# A minibinder against a fungal flavodoxin-like domain

The target is a flavodoxin-like domain-containing protein from Dikarya, and the sequence shown may be a single domain of it.

Target: MSSPKIAIIIYSMYGHIATMAEAVKSGVESAGGKATIYQIAETLPAEVLEKMHAPPKRDYPVIAPTDLPQFDGFIFGVPTRYGNMPAQVKAFWDATGGLWAQGSLANKYVSVFVSTGTPGGGQEMTVVNMMSTFVHHGLIFVPLGYSKTFGQLANLTEVRGGSPWGAGTFAGADGSRTPTELEITLAKTQGEHFYSIISKVQF

Starting binder, 73 residues: GNSPANLAKLKKAVLEIAEGLALVYADDPEKEVEYVKERLKGLKTKKELLEFNRQVMLSYGFDEPPAIFAKIN

Predicted structure:
């Protein structure tokens, strides 16, 4: 039986989501799967990114909506805008009309991980707001959940991103905060769990 | 720190970020940039500048700051 094909699909301006994506990939791999990290095309002009002090994009292949049907599952990683997906991610989904018309994504699996600046910035709500798009395409959402994460999610002794909706991290007030060991563990667990669920499915 | 040289670098970074955001998202980019310039005049510490930058970025929905601020000290 062949293993499911998994794409980790990100948009990352300042690098936090890219760092989390590597942990998710390592989680899929540690469970015996394979996942490739792709990035969504940037929509901002280079001069705007320079003014905003965005670092260069990581060396991930760019994915287009027409590439999606070859995969069995998707793990999306996004920063937030007003507790919702960034415009770049929305533009990606806006270009999926042909896939919708043919039902090309129906019954495939999807999960989400997120970043915000601080707690309360919409990590859970961003995942919830993305669910509407998944439902229109007939995608099956796989949460992070509590079954493998209860201790980490119940931890009140340190600041940590994430929720049963998905792993997460915080960028902090001056951009110096990187994903913590607890947040990386949750991201790895999300990849492991996603693979464990979809590996039971015959595609 | 709050040295005049470091504060100048921080203010420049805040203004550049505001310019980039305003170019794409503001109804009146010049008015928005002028507002930011006026607000920056009264800010005297790194803490105040980080808080203001967060307010500027959040006003466009962006809550993740760039790492440049951590490198100015």
């Amino acid at each position: 039986m062949s293993s499911p094909k998994i794409a980790i699909i990100i948009y990352s301006m300042y690098g936090h989501i890219a760092t989390m994506a590597e942990a998710v990939k390592s989680g899929v791999e540690s469970a015996g799967g394979k996942a490739t990290i792709y990035q969504i095309a940037e929509t901002l002009p280079a001069e705007v990114l320079e003014k905003m002090h965005a670092p260069p994009k990581r060396d991930y292949p760019v994915i287009a909506p027409t590439d999606l049907p070859q995969f069995d599952g998707f793990i999306f990683g996004v920063p937030t805008r007003y507790g919702n997906m960034p415009a770049q991610v929305k533009a990606f989904w806006d270009a999926t009309g042909g896939l919708w018309a043919q039902g090309s994504l129906a019954n495939k699996y999807v999960s989400v991980f997120v970043s915000t600046g601080t707690p309360g910035g919409g990590q859970e709500m961003t995942v919830v707001n993305m669910m509407s798009t998944f439902v229109h395409h007939g995608l099956i959402f796989v949460p992070l959940g509590y079954s493998k994460t209860f201790g980490q999610l119940a931890n009140l002794t340190e600041v940590r991103g994430g929720s049963p909706w998905g792993a997460g991290t915080f960028a902090g007030a001056d951009g110096s905060r990187t994903p913590t060991e607890l947040e990386i563990t949750l991201a790895k667990t999300q990849g492991e769990h996603f693979y464990s669920i979809i590996s039971k499915v015959q595609f | 720190g709050n040295s005049p040289a470091n504060l100048a670098k921080l203010k420049k970074a805040v203004l550049e970020i505001a310019e980039g955001l305003a170019l794409v998202y503001a109804d009146d980019p010049e008015k928005e940039v002028e507002y930011v310039k006026e607000r920056l005049k009264g800010l005297k510490t790194k803490k105040e500048l980080l808080e203001f930058n967060r307010q500027v970025m959040l006003s466009y929905g962006f809550d993740e700051p760039p790492a440049i601020f951590a490198k100015i000290n």

The site combines a helical stretch of the target (E47, V48, K51, M52) and the adjacent H53 with loops around Y14, R81, G117 and D174. The binder meets it with helices 1, 3 and 4 and the loop joining the last two. All structures and binding effects here are computational predictions, with no experimental measurement behind them. Each mutant is made from, and compared with, the best design so far, called the working design.

1. L50I/F62Y outperforms the starting binder in silico. In helix 3, branched I50 keeps the leucine's contact with target D174 and also reaches A173. In the loop, Y62 lies against target M13, M52 and R81, as the phenylalanine did. Closer packing at position 50 may help, but the edits are not tested separately. Both pass into the working design.

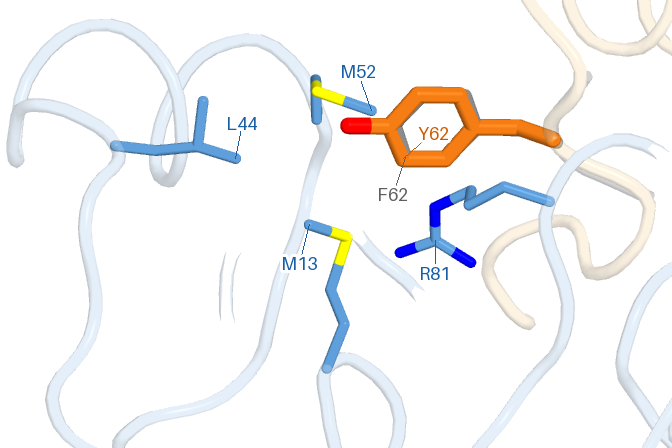
F62Y beside target M13, L44, M52 and R81, with the old side chain gray, the new one orange and target residues blue. In every panel, a dashed line is a polar contact in that particular model; the discussion ignores those that don't recur across predictions.

2. E16R/L58F/D63E leaves computed binding about unchanged. In helix 1, R16 gives up a hydrogen bond to target H53 and brings positive charge near K51. In the loop, E63 retains the bond to target G117 but loses T116 and T118. New packing of F58, in helix 3, against target G117 and T118 may compensate. The working design stays.

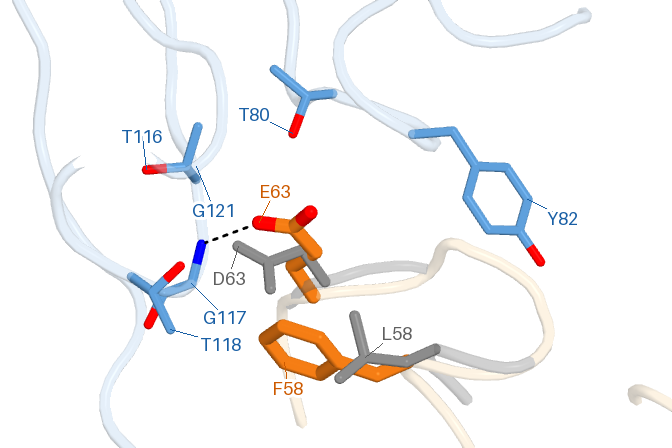
D63E and L58F with target Y82, T116, G117 and T118.

3. G20R/V24I/E64D ranks far worse. The shorter loop residue D64 gains a salt bridge to target R81 but loses the hydrogen bonds to H16 and S115. In helix 1, I24 no longer touches target L44, and R20 presses against V48 and K51. Binder I17 and E19 lose their bonds to that lysine, suggesting that the arginine crowds the helix.

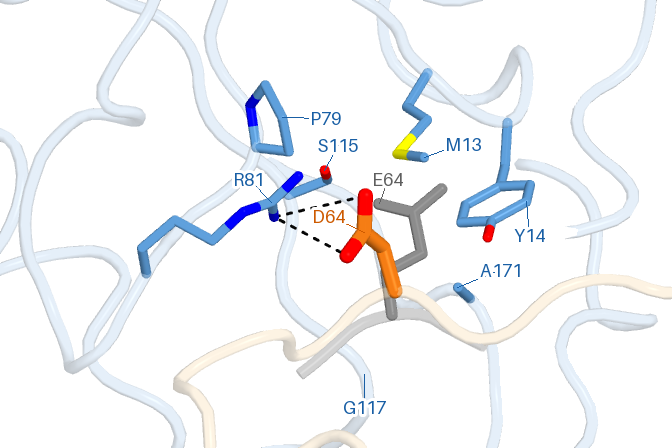
E64D among target Y14, R81, S115 and A171.

4. With M57Y/D63H/P65Y, computed binding goes down. Y57 in helix 3 hydrogen-bonds to target Y14, H63 makes backbone bonds to T80 and G117, and Y65 shifts from the target's A173–G175 stretch toward G117 and G172. Despite the new bonds, binder E64 loses target S115 and A171. Bulky rings and removal of a rigid proline may distort the loop.

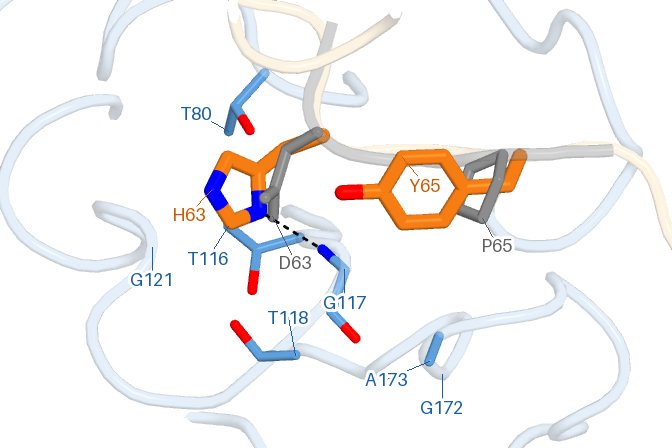
D63H and P65Y near target T80, G117, G172 and A173.

5. A13V/R54P/I68V is predicted to be severely damaging. V13 in helix 1 and V68 in helix 4 both rest on target H53. P54 still touches target A173 but lacks the arginine's hydrogen bond to T118. Proline has no backbone NH to donate, so disruption of helix 3 is a plausible cause.

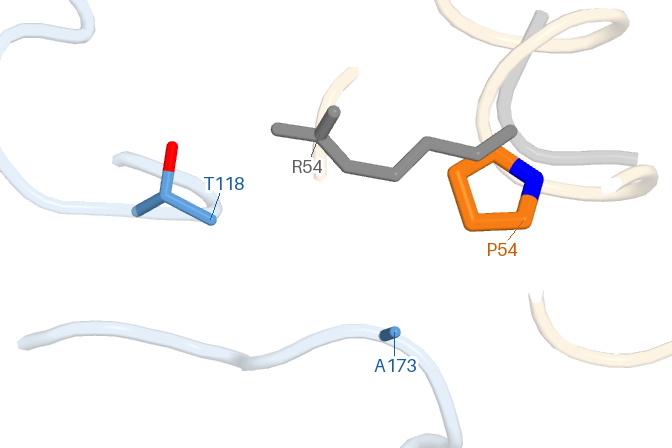
R54P facing target T118 and A173.

6. E16M/I50V/A70Y underperforms in silico. M16 trades the hydrogen bond to target H53 for packing, while V50 keeps the isoleucine's partners. Y70, in helix 4, touches target S176 and bonds to D174 through its backbone. So little is lost that the contacts do not clearly explain the decline.

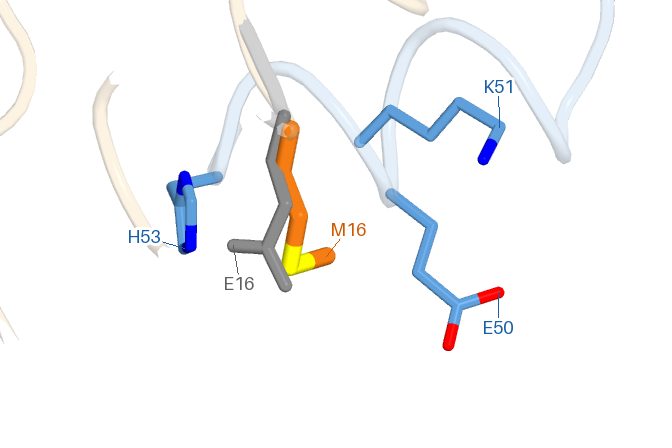
E16M beside target E50, K51 and H53.

7. A13V/L23M/R54M is expected to enhance affinity. V13 packs against target H53, which the alanine only grazed, and flexible M23 extends helix 1's contact with V48 and K51 to E47. M54 stays on target A173 without bonding to T118, so that bond appears dispensable; unlike proline, methionine suits a helix. Binder A70 also regains a backbone bond to target D174. No edit can be credited alone, and all three join the working design.

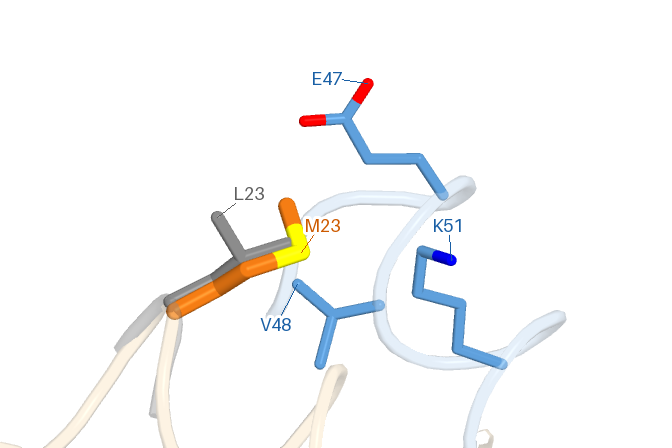
L23M against target E47, V48 and K51.

8. E19Y/L58F/D63Q ranks worse. Y19 in helix 1 still lies on target K51 but, being uncharged, cannot keep the salt bridge. Q63 bonds to the backbone of target G117 and G121 while losing T80, and F58 hardly reaches the target. Removing two carboxylates that had polar partners probably accounts for the cost.

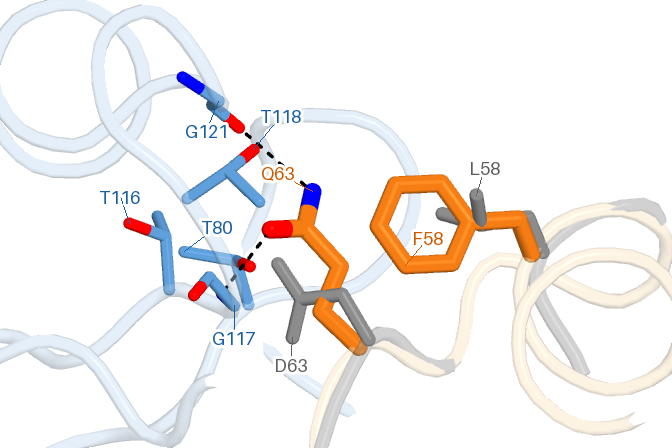
D63Q and L58F with target T80, T116, G117 and G121.

9. Computed binding drops sharply with G20R/L21E/Y60W. No reliable pose emerges, so new contacts cannot be described. Previously, binder G20 sat just off target V48, K51 and M52, L21 lay on M52, and Y60 skimmed Y82. Two charged side chains facing this largely nonpolar patch may prevent helix 1 from docking.

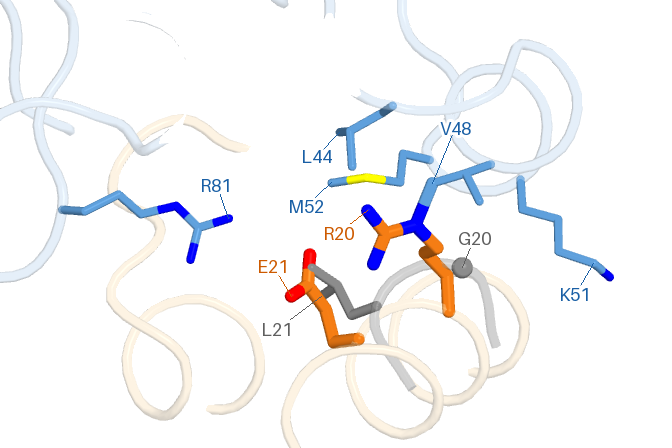
G20R and L21E with target V48, K51 and M52.

10. G20A/F69L is expected to reduce affinity. L69 in helix 4 makes no lasting contact, though the phenylalanine only brushed target D174. The A20 methyl touches target V48 and K51, while binder I17 loses its backbone bond to K51 and M23 loses target E47. Even a methyl may hold helix 1 away from the surface.

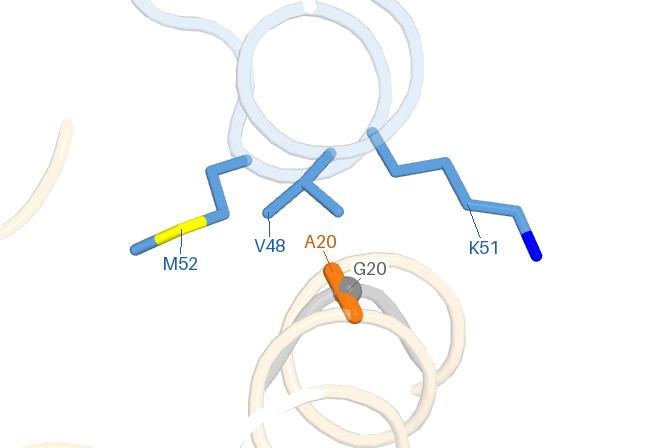
G20A opposite target V48, K51 and M52.

11. E16D/P66R underperforms by a wide margin in silico. D16 preserves the hydrogen bond to target H53. In the loop, R66 keeps the proline's partners, target Y14 and H53, and adds bonds to the backbone of M52 and H53. Yet binder D63 loses target T80, and E64 loses the backbone of target H16, hinting that the proline holds the loop in shape.

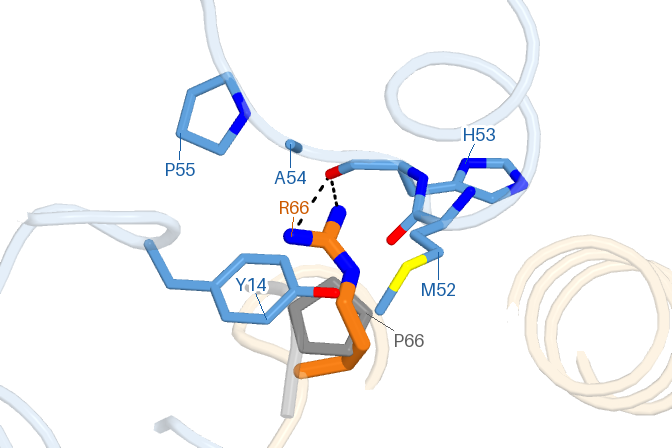
P66R near target Y14, M52 and H53.

12. E64Y/F69H is predicted to be highly damaging. The glutamate bonded to both the side chain and backbone of target H16; Y64 instead lies against target M13, Y14 and P79–R81. H69 gains contact with target D174 and S176. The added packing seems a poor substitute for a well-placed carboxylate.

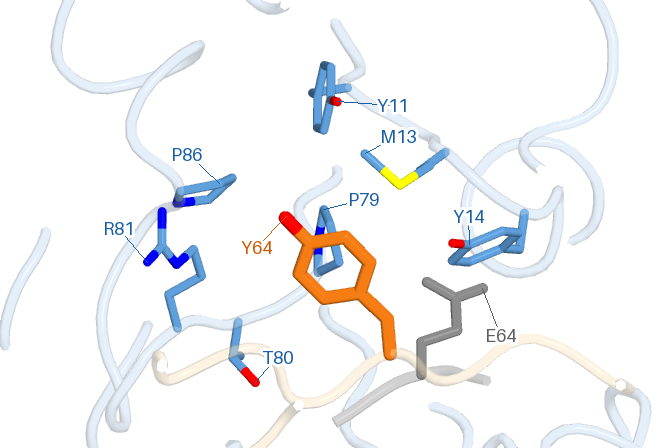
E64Y among target M13, Y14, P79, T80 and R81.

13. S59V/D63Y/E64Q ranks much worse. V59 in helix 3 retains a backbone bond to target Y82, but binder G61 loses its backbone pairing there. Y63 abandons target T80, T116 and G117 for G121. Neutral Q64 keeps the side-chain bond to target H16 but not the backbone one. The loop probably relies on its acidic pair, though the edits cannot be separated.

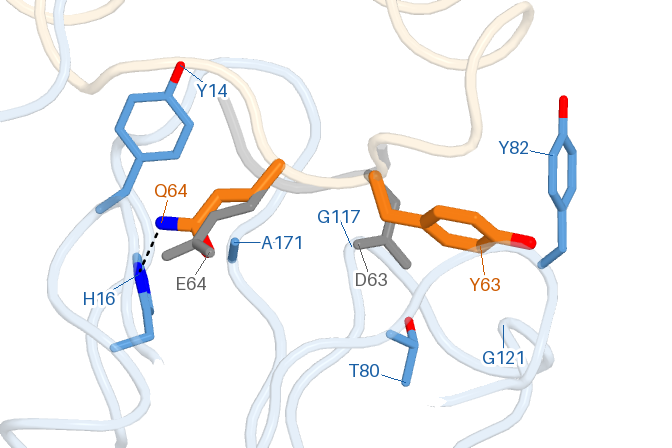
D63Y and E64Q with target H16, T80, G117 and G121.

14. Computed binding goes down with D63E/A70P. The longer E63 holds target T116 and G117 but misses T80. P70 still touches target G175 and S176, but the backbone bond to D174 disappears, as expected without an NH. Since D63E also appears in the neutral mutant 2, the proline is the likelier cause.

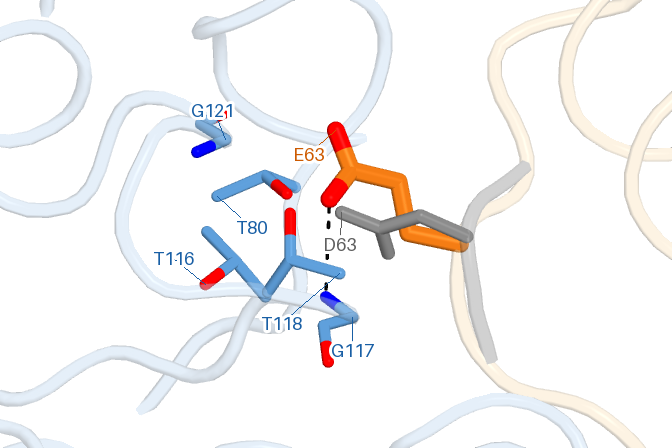
D63E beside target T80, T116 and G117.

15. M57K/A70T is expected to reduce affinity greatly. K57 replaces nonpolar packing on target Y14 with a hydrogen bond. T70 keeps target S176 but loses G175 and the backbone bond to D174. The cost of burying a charge and threonine's poor fit to helices may both contribute.

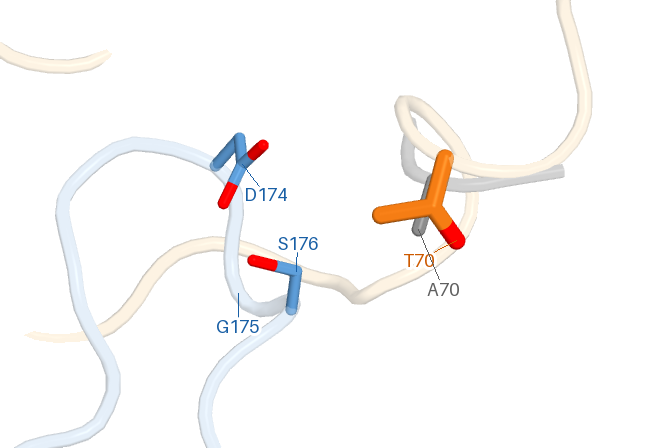
A70T facing target D174, G175 and S176.

The best design overall is mutant 7, which differs from the start by A13V/L23M/L50I/R54M/F62Y. It ranks far better than the starting binder, and its interface is predicted with confidence.

Final binder: GNSPANLAKLKKVVLEIAEGLAMVYADDPEKEVEYVKERLKGLKTKKELIEFNMQVMLSYGYDEPPAIFAKIN

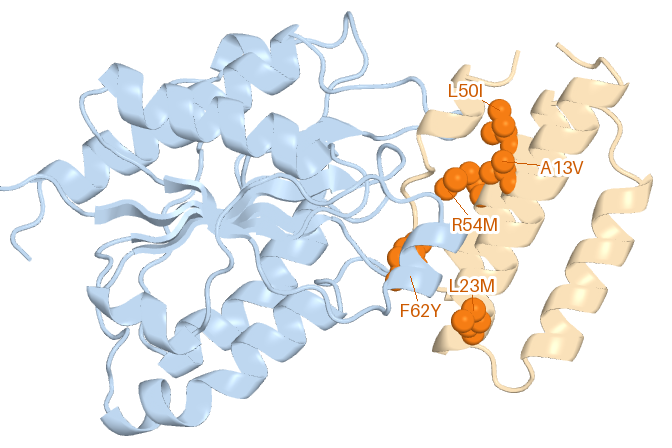
The final complex, with the target pale blue, the binder pale orange and side chains that differ from the start as orange spheres.

The predictions favor a mostly nonpolar face on helix 1. Binder I17, L21, M23 and V24 cover the target's L44–M52 stretch, V13 meets target H53, and E19 pairs with target K51. Glycine appears best at position 20, where arginine and alanine occur only in poorer mutants. On helix 3, nonpolar I50 and M54 suit target A173, and M57 suits target Y14.

In the loop, the predictions favor aromatic Y62 against target M13, M52 and R81, the short acid D63 at target T80 and G117, and the longer acid E64 at target H16. Every mutant that replaces E64 ranks far worse, although each carries other edits. Binder P65 and P66 appear to shape this loop, and small A70 allows a backbone bond to target D174.

The changes to avoid, by these predictions, are bulk or charge at positions 20 and 21, proline at 54 or 70, and new hydrogen bonds gained at the expense of the loop's existing ones.